Mutating a minibinder against a Sphingomonadaceae host attachment protein

The target was a host attachment protein from Sphingomonadaceae, possibly a single domain of it. Its sequence was: MKIAYGTILLVTDGSRMLVMRNEGDALYPELSVVAHREIDNPPNREHLTDAPGVSFSSRGGTRSSYQQADIHQLREDRFAIEAAEALAETAAGHEAEIIVVAPPATLHVLRDHYTPAIRNRLIAEVDKDLVKHPAAEIVHILTNWPRRY

The starting design was a helical minibinder of 66 residues: MLSREEAEEYARELYRRLQEYVEADDIVKDAEAQREANRLIREYGLEELGEELEEEYLEYVKEKYQ

Backbone model:
């Protein structure tokens, strides 16, 4: 796929996102990082008995158990929504083409939150988790990726 | 202004730093150093050296992320 000058990339998963721009041309792409964010989102299997002094209920209920399964997923979903917002902010006032790179589950959430401007300019979705891959490898992968309208 | 030889040495140094940034999971510094290396290569006409350095770097990256 040719990556035109000014093309905007969102590279994200459930806990890291990068918004990048091609500062080069289609023959010699060169990605800059425009925005970068990440969060710490540990798995749901945290120990739930570590709140001494708050568990003296005669009925034995614990507050923390009812939230753990949903908290991890809510954080991933919220992070994906915020990534879509960062993409929209970066794309505002520009006519640049857009590429989104994320694992399939993250792409599913992102698609529900694209603005019409993003949908109209989206040329490809790359279903890979590349948030730890350097810019030169991302360019290599995208150059060999088929364009999709 | 750097000599051509000084520019070649700096380009090799920047590519060594790219591997360090990958090991440190510093994608932002990696992207910045790559861009600086590209500017240096273009300014001093070092395209043949740049192709060699990039090929070696991408091979390192491919082995790391197999």
């Amino acid at each position: 796929m040719k990556i035109a000058y000014g093309t905007i990339l969102l590279v994200t998963d459930g806990s890291r996102m990068l918004v990048m721009r091609n500062e080069g041309d289609a023959l010699y792409p060169e990605l800059s990082v425009v925005a970068h964010r990440e969060i710490d989102n540990p798995p749901n299997r945290e120990h739930l008995t570590d709140a001494p002094g708050v568990s003296f209920s005669s009925r034995g209920g614990t507050r923390s158990s009812y939230q753990q399964a949903d908290i991890h997923q809510l954080r991933e979903d919220r992070f994906a929504i915020e990534a879509a917002e960062a993409l929209a902010e970066t794309a505002a006032g520009h006519e640049a083409e857009i590429i989104v790179v994320a694992p399939p589950a993250t792409l599913h959430v992102l698609r529900d939150h694209y603005t019409p401007a993003i949908r109209n300019r989206l040329i490809a979705e790359v279903d890979k988790d590349l948030v730890k891959h350097p810019a030169a490898e991302i360019v290599h992968i995208l150059t060999n990726w088929p364009r999709r309208y | 202004m750097l000599s051509r030889e000084e520019a070649e040495e700096y380009a090799r140094e920047l590519y060594r730093r790219l591997q360090e940034y990958v090991e440190a999971d510093d994608i932002v510094k990696d992207a910045e150093a790559q861009r600086e290396a590209n500017r240096l290569i273009r300014e001093y006409g070092l395209e043949e050296l740049g192709e060699e350095l990039e090929e070696e770097y991408l091979e390192y990256v491919k082995e790391k992320y197999q």

The target's site combined a strand surface (R16, L18, M20, L31 to V33, H36), a loop containing Y28, P29 and E30, and a stretch running from K132 through P134 into a helix at A135 to H140. All structures and binding changes described here came from a computational model, and none was observed experimentally. Each round mutated the best design so far and was compared with it.

Round 1 tried R35Y in the binder's second helix, which was predicted to diminish binding. Arginine had lain against the target's E30 and S32, forming a salt bridge with E30. Tyrosine touched the target's E23 and S32 but left E30, a loss that probably mattered in this design.

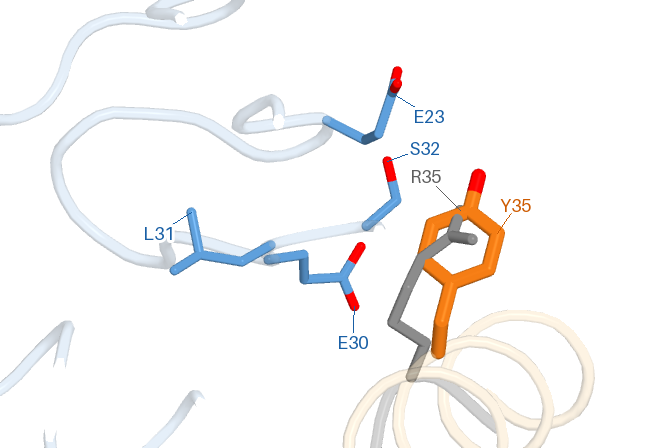
R35Y near the target's E23, E30 and S32, with the old side chain gray, the new one orange and target residues blue. Here and below, any dashes link polar atoms that lie close in one sampled model; the text goes by what most predictions agree on, which may be fewer bonds.

With N38Q, in the same helix, computed binding went down in round 2. Asparagine had hydrogen-bonded to the target's E30, whereas glutamine hardly reached it. The extra methylene may have misplaced the amide.

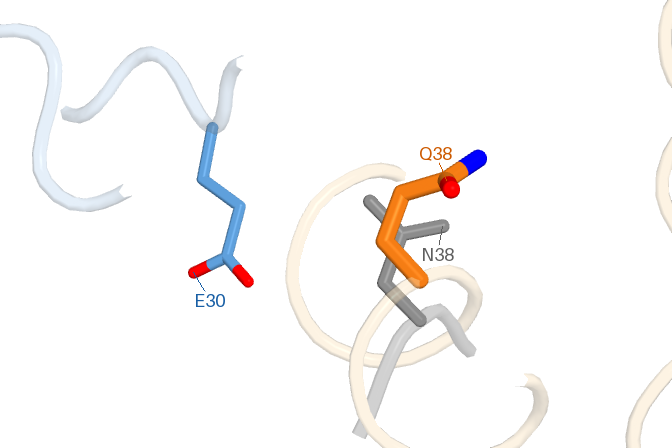
N38Q beside the target's E30.

Round 3 made R35K, which was expected to reduce affinity. Lysine still touched the target's E30, but its salt bridge went to E23. Positive charge alone was apparently no substitute for arginine's broad guanidinium group.

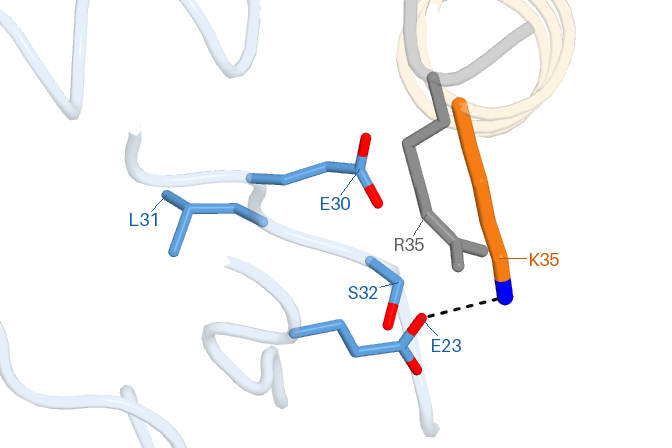
R35K with the target's E23, E30 and S32.

In round 4, V28M was predicted to destabilize the complex greatly. This second-helix valine had rested on the target's H36, and the mutant could not be placed reliably. A long, flexible chain may have fitted poorly where a compact one had sat.

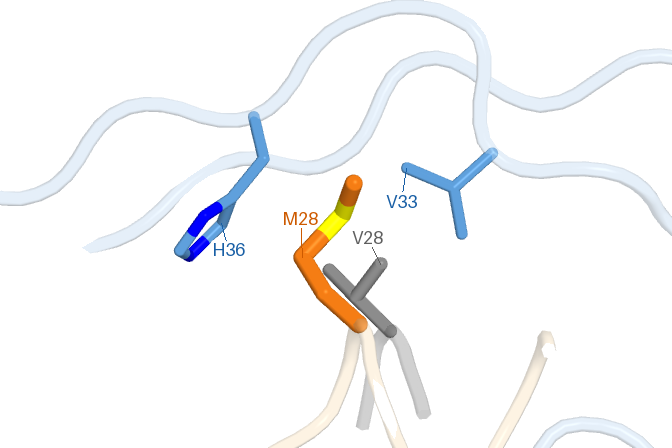
V28M with the target's V33 and H36.

D30Y, in round 5, ranked far lower. The aspartate, also in the second helix, had only grazed the target's P134 and A135. No dependable complex emerged with tyrosine, perhaps because there was no room for a ring.

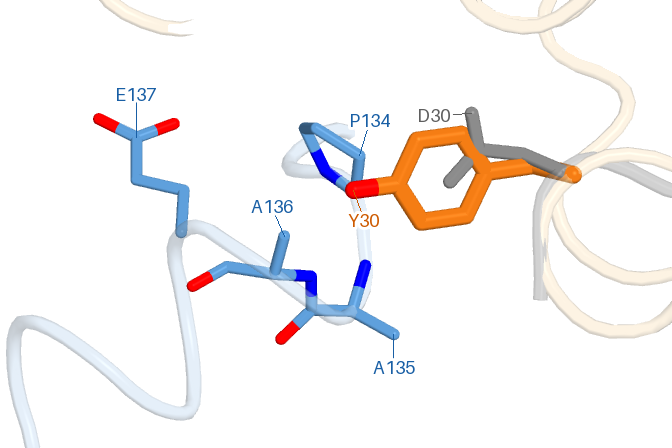
D30Y laid onto the earlier pose, near the target's P134 and A135.

Round 6 introduced L58I in the third helix, and computed binding fell sharply. Leucine had packed against the target's A136, while its isomer left the binding mode uncertain. Branching nearer the backbone might have disturbed the helix or its fit, though the contacts did not settle this.

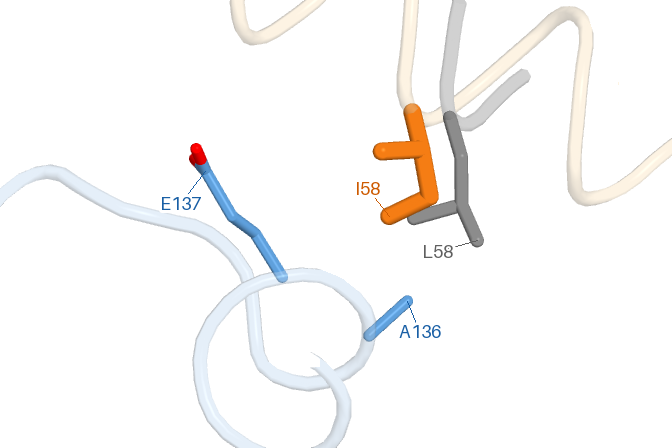
L58I beside the target's A136 and E137.

The I27E mutation of round 7 was expected to reduce affinity severely. Isoleucine, early in the second helix, had covered the target's L18, and glutamate gave no trustworthy arrangement. Burying a carboxylate against leucine would plausibly be costly.

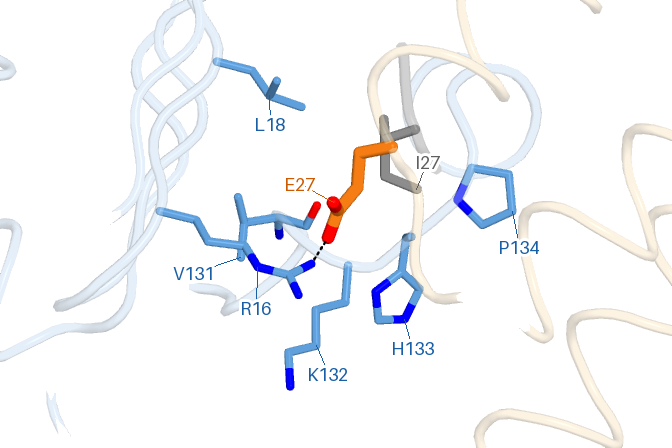
I27E with the target's R16, L18 and H133.

Round 8 combined D25N, I27F and D30E, which together ranked far lower. The binder's loop residue D25 had formed a salt bridge with the target's R16, which neutral asparagine could not reproduce, and the other mutations enlarged side chains near the target's L18 and P134. The model found no convincing complex, and no single mutation could be blamed.

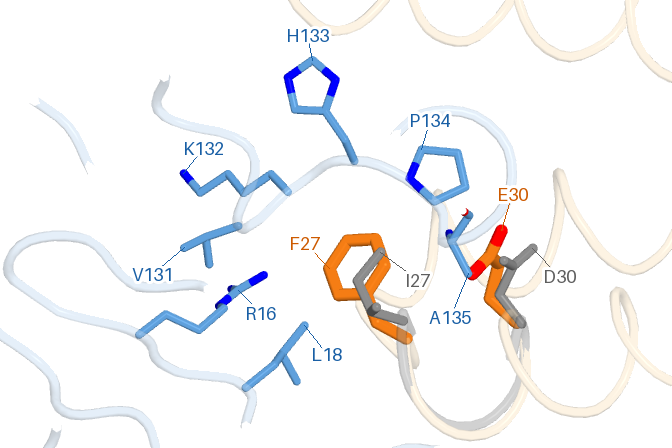
I27F and D30E near the target's L18, P134 and A135.

In round 9, Y57K was predicted to diminish binding drastically. The third-helix tyrosine had lain on the target's P134 and A136, and with lysine the binder's position became unclear. A flexible, charged chain was probably a poor cover for that nonpolar surface.

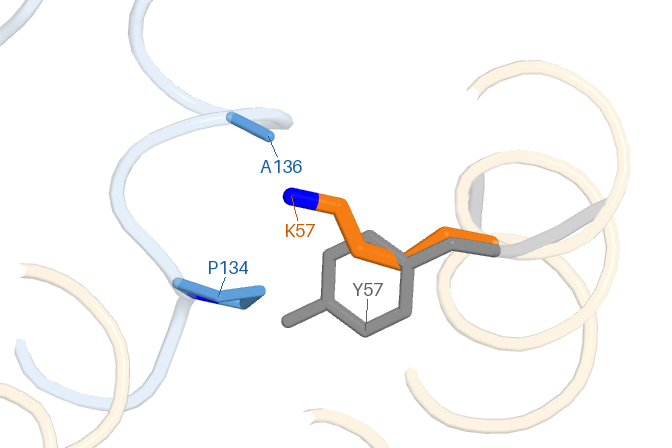
Y57K laid onto the earlier pose, by the target's P134 and A136.

Round 10 tested Y65R, near the end of the third helix, which was predicted to boost binding. Tyrosine had packed along the target's K132 to P134 and hydrogen-bonded to the K132 backbone. Arginine kept the H133 contact and formed a salt bridge with E137, the likely source of the gain. Elsewhere, the binder's D30 gained a hydrogen bond to the target's A135 backbone, while the binder's N38 lost its bond to the target's E30, so that bond was evidently dispensable. Y65R was carried forward.

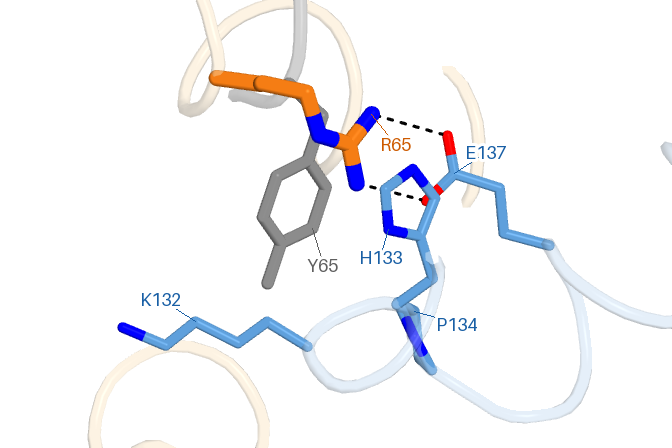
Y65R with the target's K132, H133, P134 and E137.

With Q34F in round 11, computed binding went up markedly. Glutamine, midway along the second helix, had scarcely met the target's A136. Phenylalanine packed against A135, A136 and V139, presumably burying a nonpolar patch that the amide had left unused. The binder's N38 and I41 also settled onto the target's Y28, with N38 hydrogen-bonding to the backbone of the target's P29. Q34F joined Y65R in the best design so far.

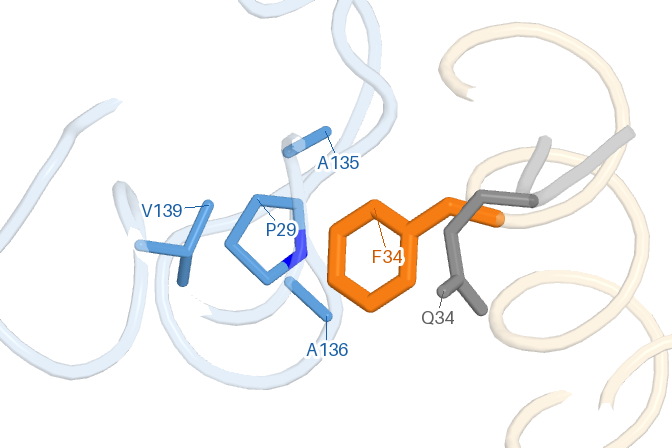
Q34F with the target's A135, A136 and V139.

Round 12 brought V22F, A31V and Y57H, jointly predicted to stabilize the complex. In the first helix, phenylalanine took over valine's contact with the target's P134. In the second, alanine had only brushed the target, whereas valine packed on M20, L31 and V33. Histidine at binder position 57 largely gave up tyrosine's hold on the target's P134 and A136. Better filling of the strand surface was a plausible explanation, but no mutation was tested alone. All three were kept.

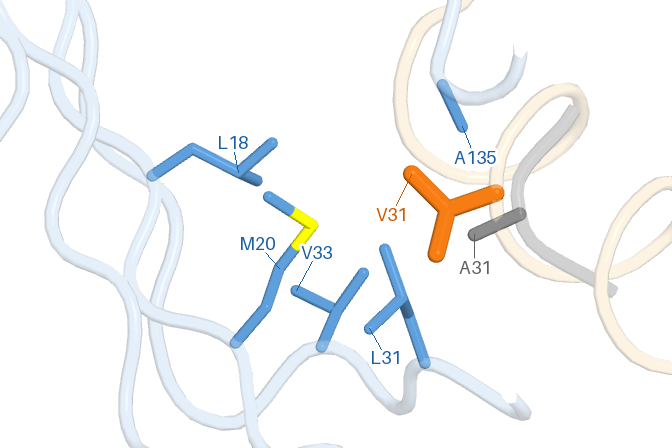
A31V with the target's M20, L31 and V33.

I27M, in round 13, left computed binding about the same. Isoleucine by then touched the target's L18 and H36. Methionine retained L18 and exchanged H36 for R16 and V131, apparently an even trade, and was not adopted.

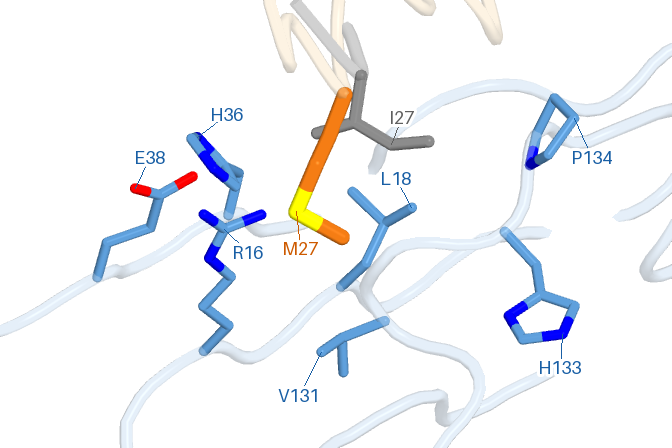
I27M with the target's R16, L18, H36 and V131.

Round 14 combined F22Q, D25E and R65H, and the set was expected to reduce affinity. Glutamine still touched the target's P134. Glutamate kept the salt bridge to the target's R16 but lost one that aspartate now made with K132, and histidine had no lasting contact where arginine had engaged H133 and E137. The lost charge pairs may have contributed, though the effects could not be separated.

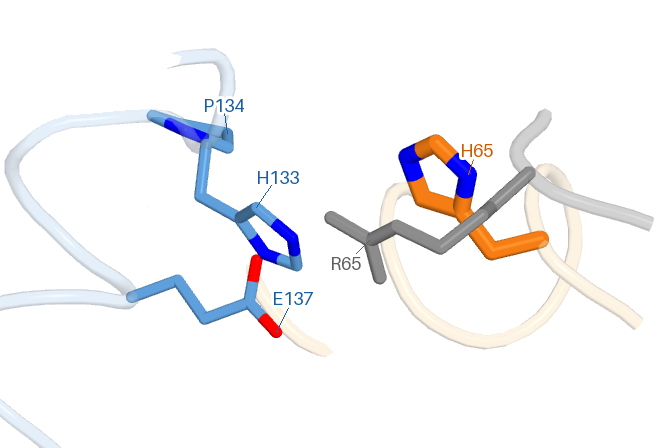
R65H near the target's H133, P134 and E137.

In round 15, V28N ranked far lower. Valine had been nestled against the target's V33 and H36, and asparagine yielded no credible placement. Taken with V28M, this suggested that the position needed both compactness and a nonpolar surface.

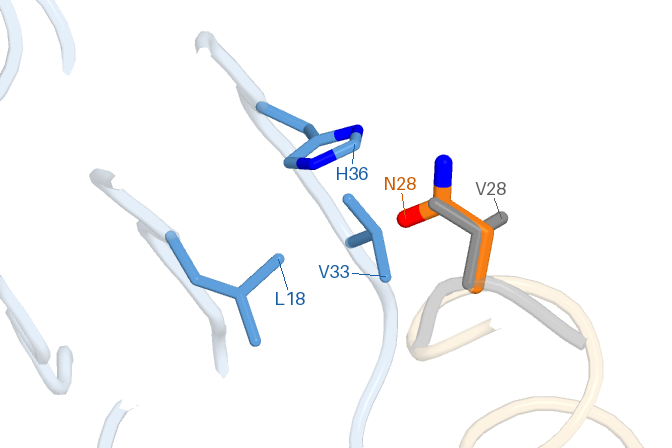
V28N laid onto the earlier pose, near the target's L18, V33 and H36.

Round 16 tried I27Y, with little predicted effect on affinity. Tyrosine kept isoleucine's contacts with the target's L18 and H36, reached R16 and hydrogen-bonded to H36. However, the binder's D25 came close to the target's E38, and repulsion may have offset any gain. Isoleucine stayed.

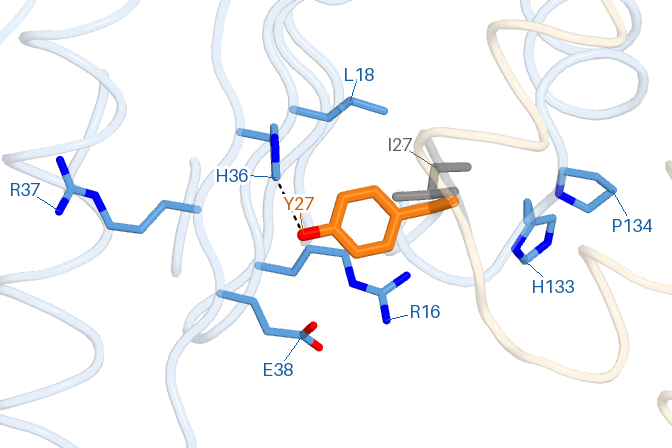
I27Y with the target's R16, L18, H36 and E38.

R39H, in the second helix, ranked about level in round 17 and was not retained. Arginine had leaned on the target's E30 without a salt bridge, so there was probably little to lose. Histidine kept that contact and added a hydrogen bond, to no evident benefit.

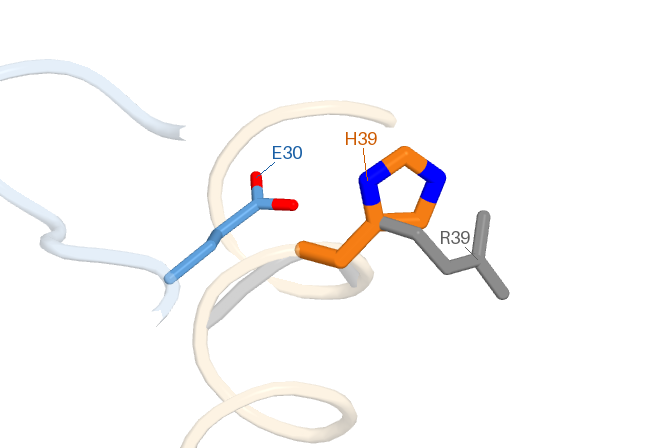
R39H beside the target's E30.

In round 18, R35N was predicted to leave stability essentially unchanged. Arginine now packed on the target's E30 and L31 without its original salt bridge, which may explain why replacing it cost less than before. Asparagine kept those contacts and hydrogen-bonded to the target's L31 backbone. The binder's R39 paired with the target's E30, but some packing on the target's H36 and M20 was lost. R35N was set aside.

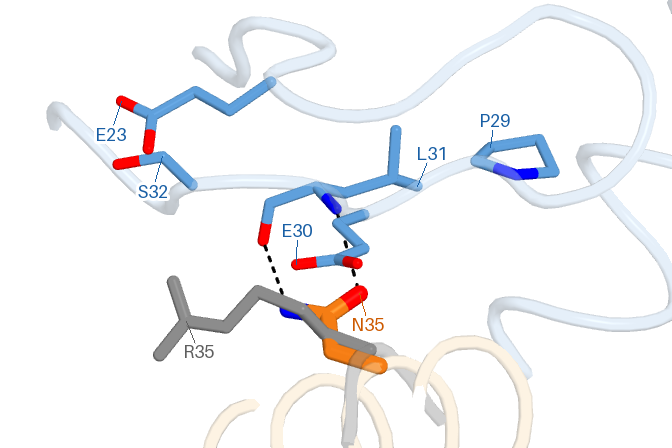
R35N with the target's E30, L31 and S32.

Round 19 made I27M, H57Y and R65Y, and computed binding held roughly steady. Methionine again left the target's H36 for V131, and Y57 regained packing on the target's P134 and A136. Y65 replaced arginine's salt bridge with hydrogen bonds to the target's H133 and E137. In this setting tyrosine could reach E137 too, although gains and losses among the mutations may have cancelled. None was kept.

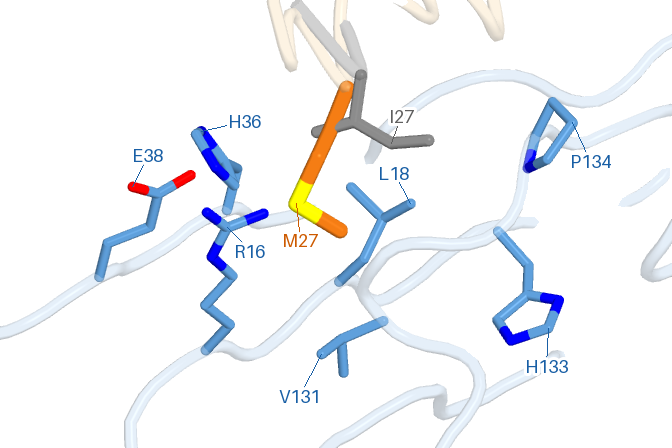
I27M near the target's L18, H36 and V131.

The best design overall was that of round 12, carrying V22F, A31V, Q34F, Y57H and Y65R. It ranked far higher than the start and had a confidently predicted interface: MLSREEAEEYARELYRRLQEYFEADDIVKDVEAFREANRLIREYGLEELGEELEEEHLEYVKEKRQ

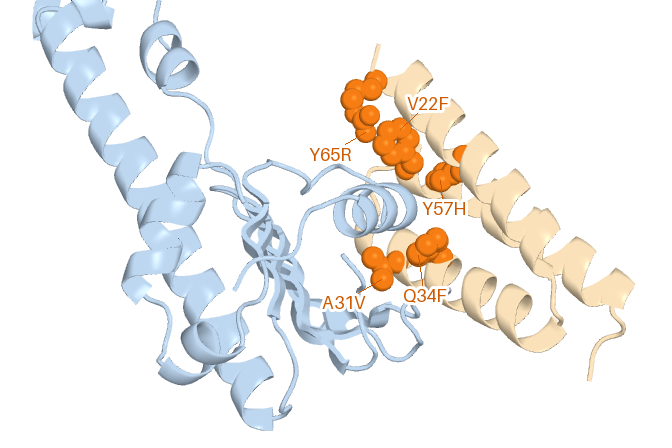
The whole final complex, with the target pale blue, the binder pale orange and side chains that differ from the start as orange spheres.

Overall, the predictions favored nonpolar packing bordered by well-placed polar groups. The clearest gain came from phenylalanine at binder position 34, over the target's A135, A136 and V139. The target's strand surface was best served by a compact valine at binder position 28 and a largely nonpolar residue at 27 (isoleucine, methionine or tyrosine), with valine at 31 a likely but unisolated help. Around the target's P134 and A136, the favored design had F22, V61, a small D30 and specifically leucine at 58, while position 57 accepted tyrosine or histidine.

At the edges, the predictions favored arginine at binder position 65 reaching the target's E137, aspartate at 25 facing the target's R16 and K132, and asparagine at 38 beside the target's Y28 and P29. Positions 35 and 39 tolerated asparagine and histidine, respectively, once the rest was well packed. The changes to avoid were charge at binder positions 27 and 57, a longer or polar side chain at 28, a bulky ring at 30, isoleucine at 58 and, at least in the starting design, tyrosine or lysine at 35 and glutamine at 38.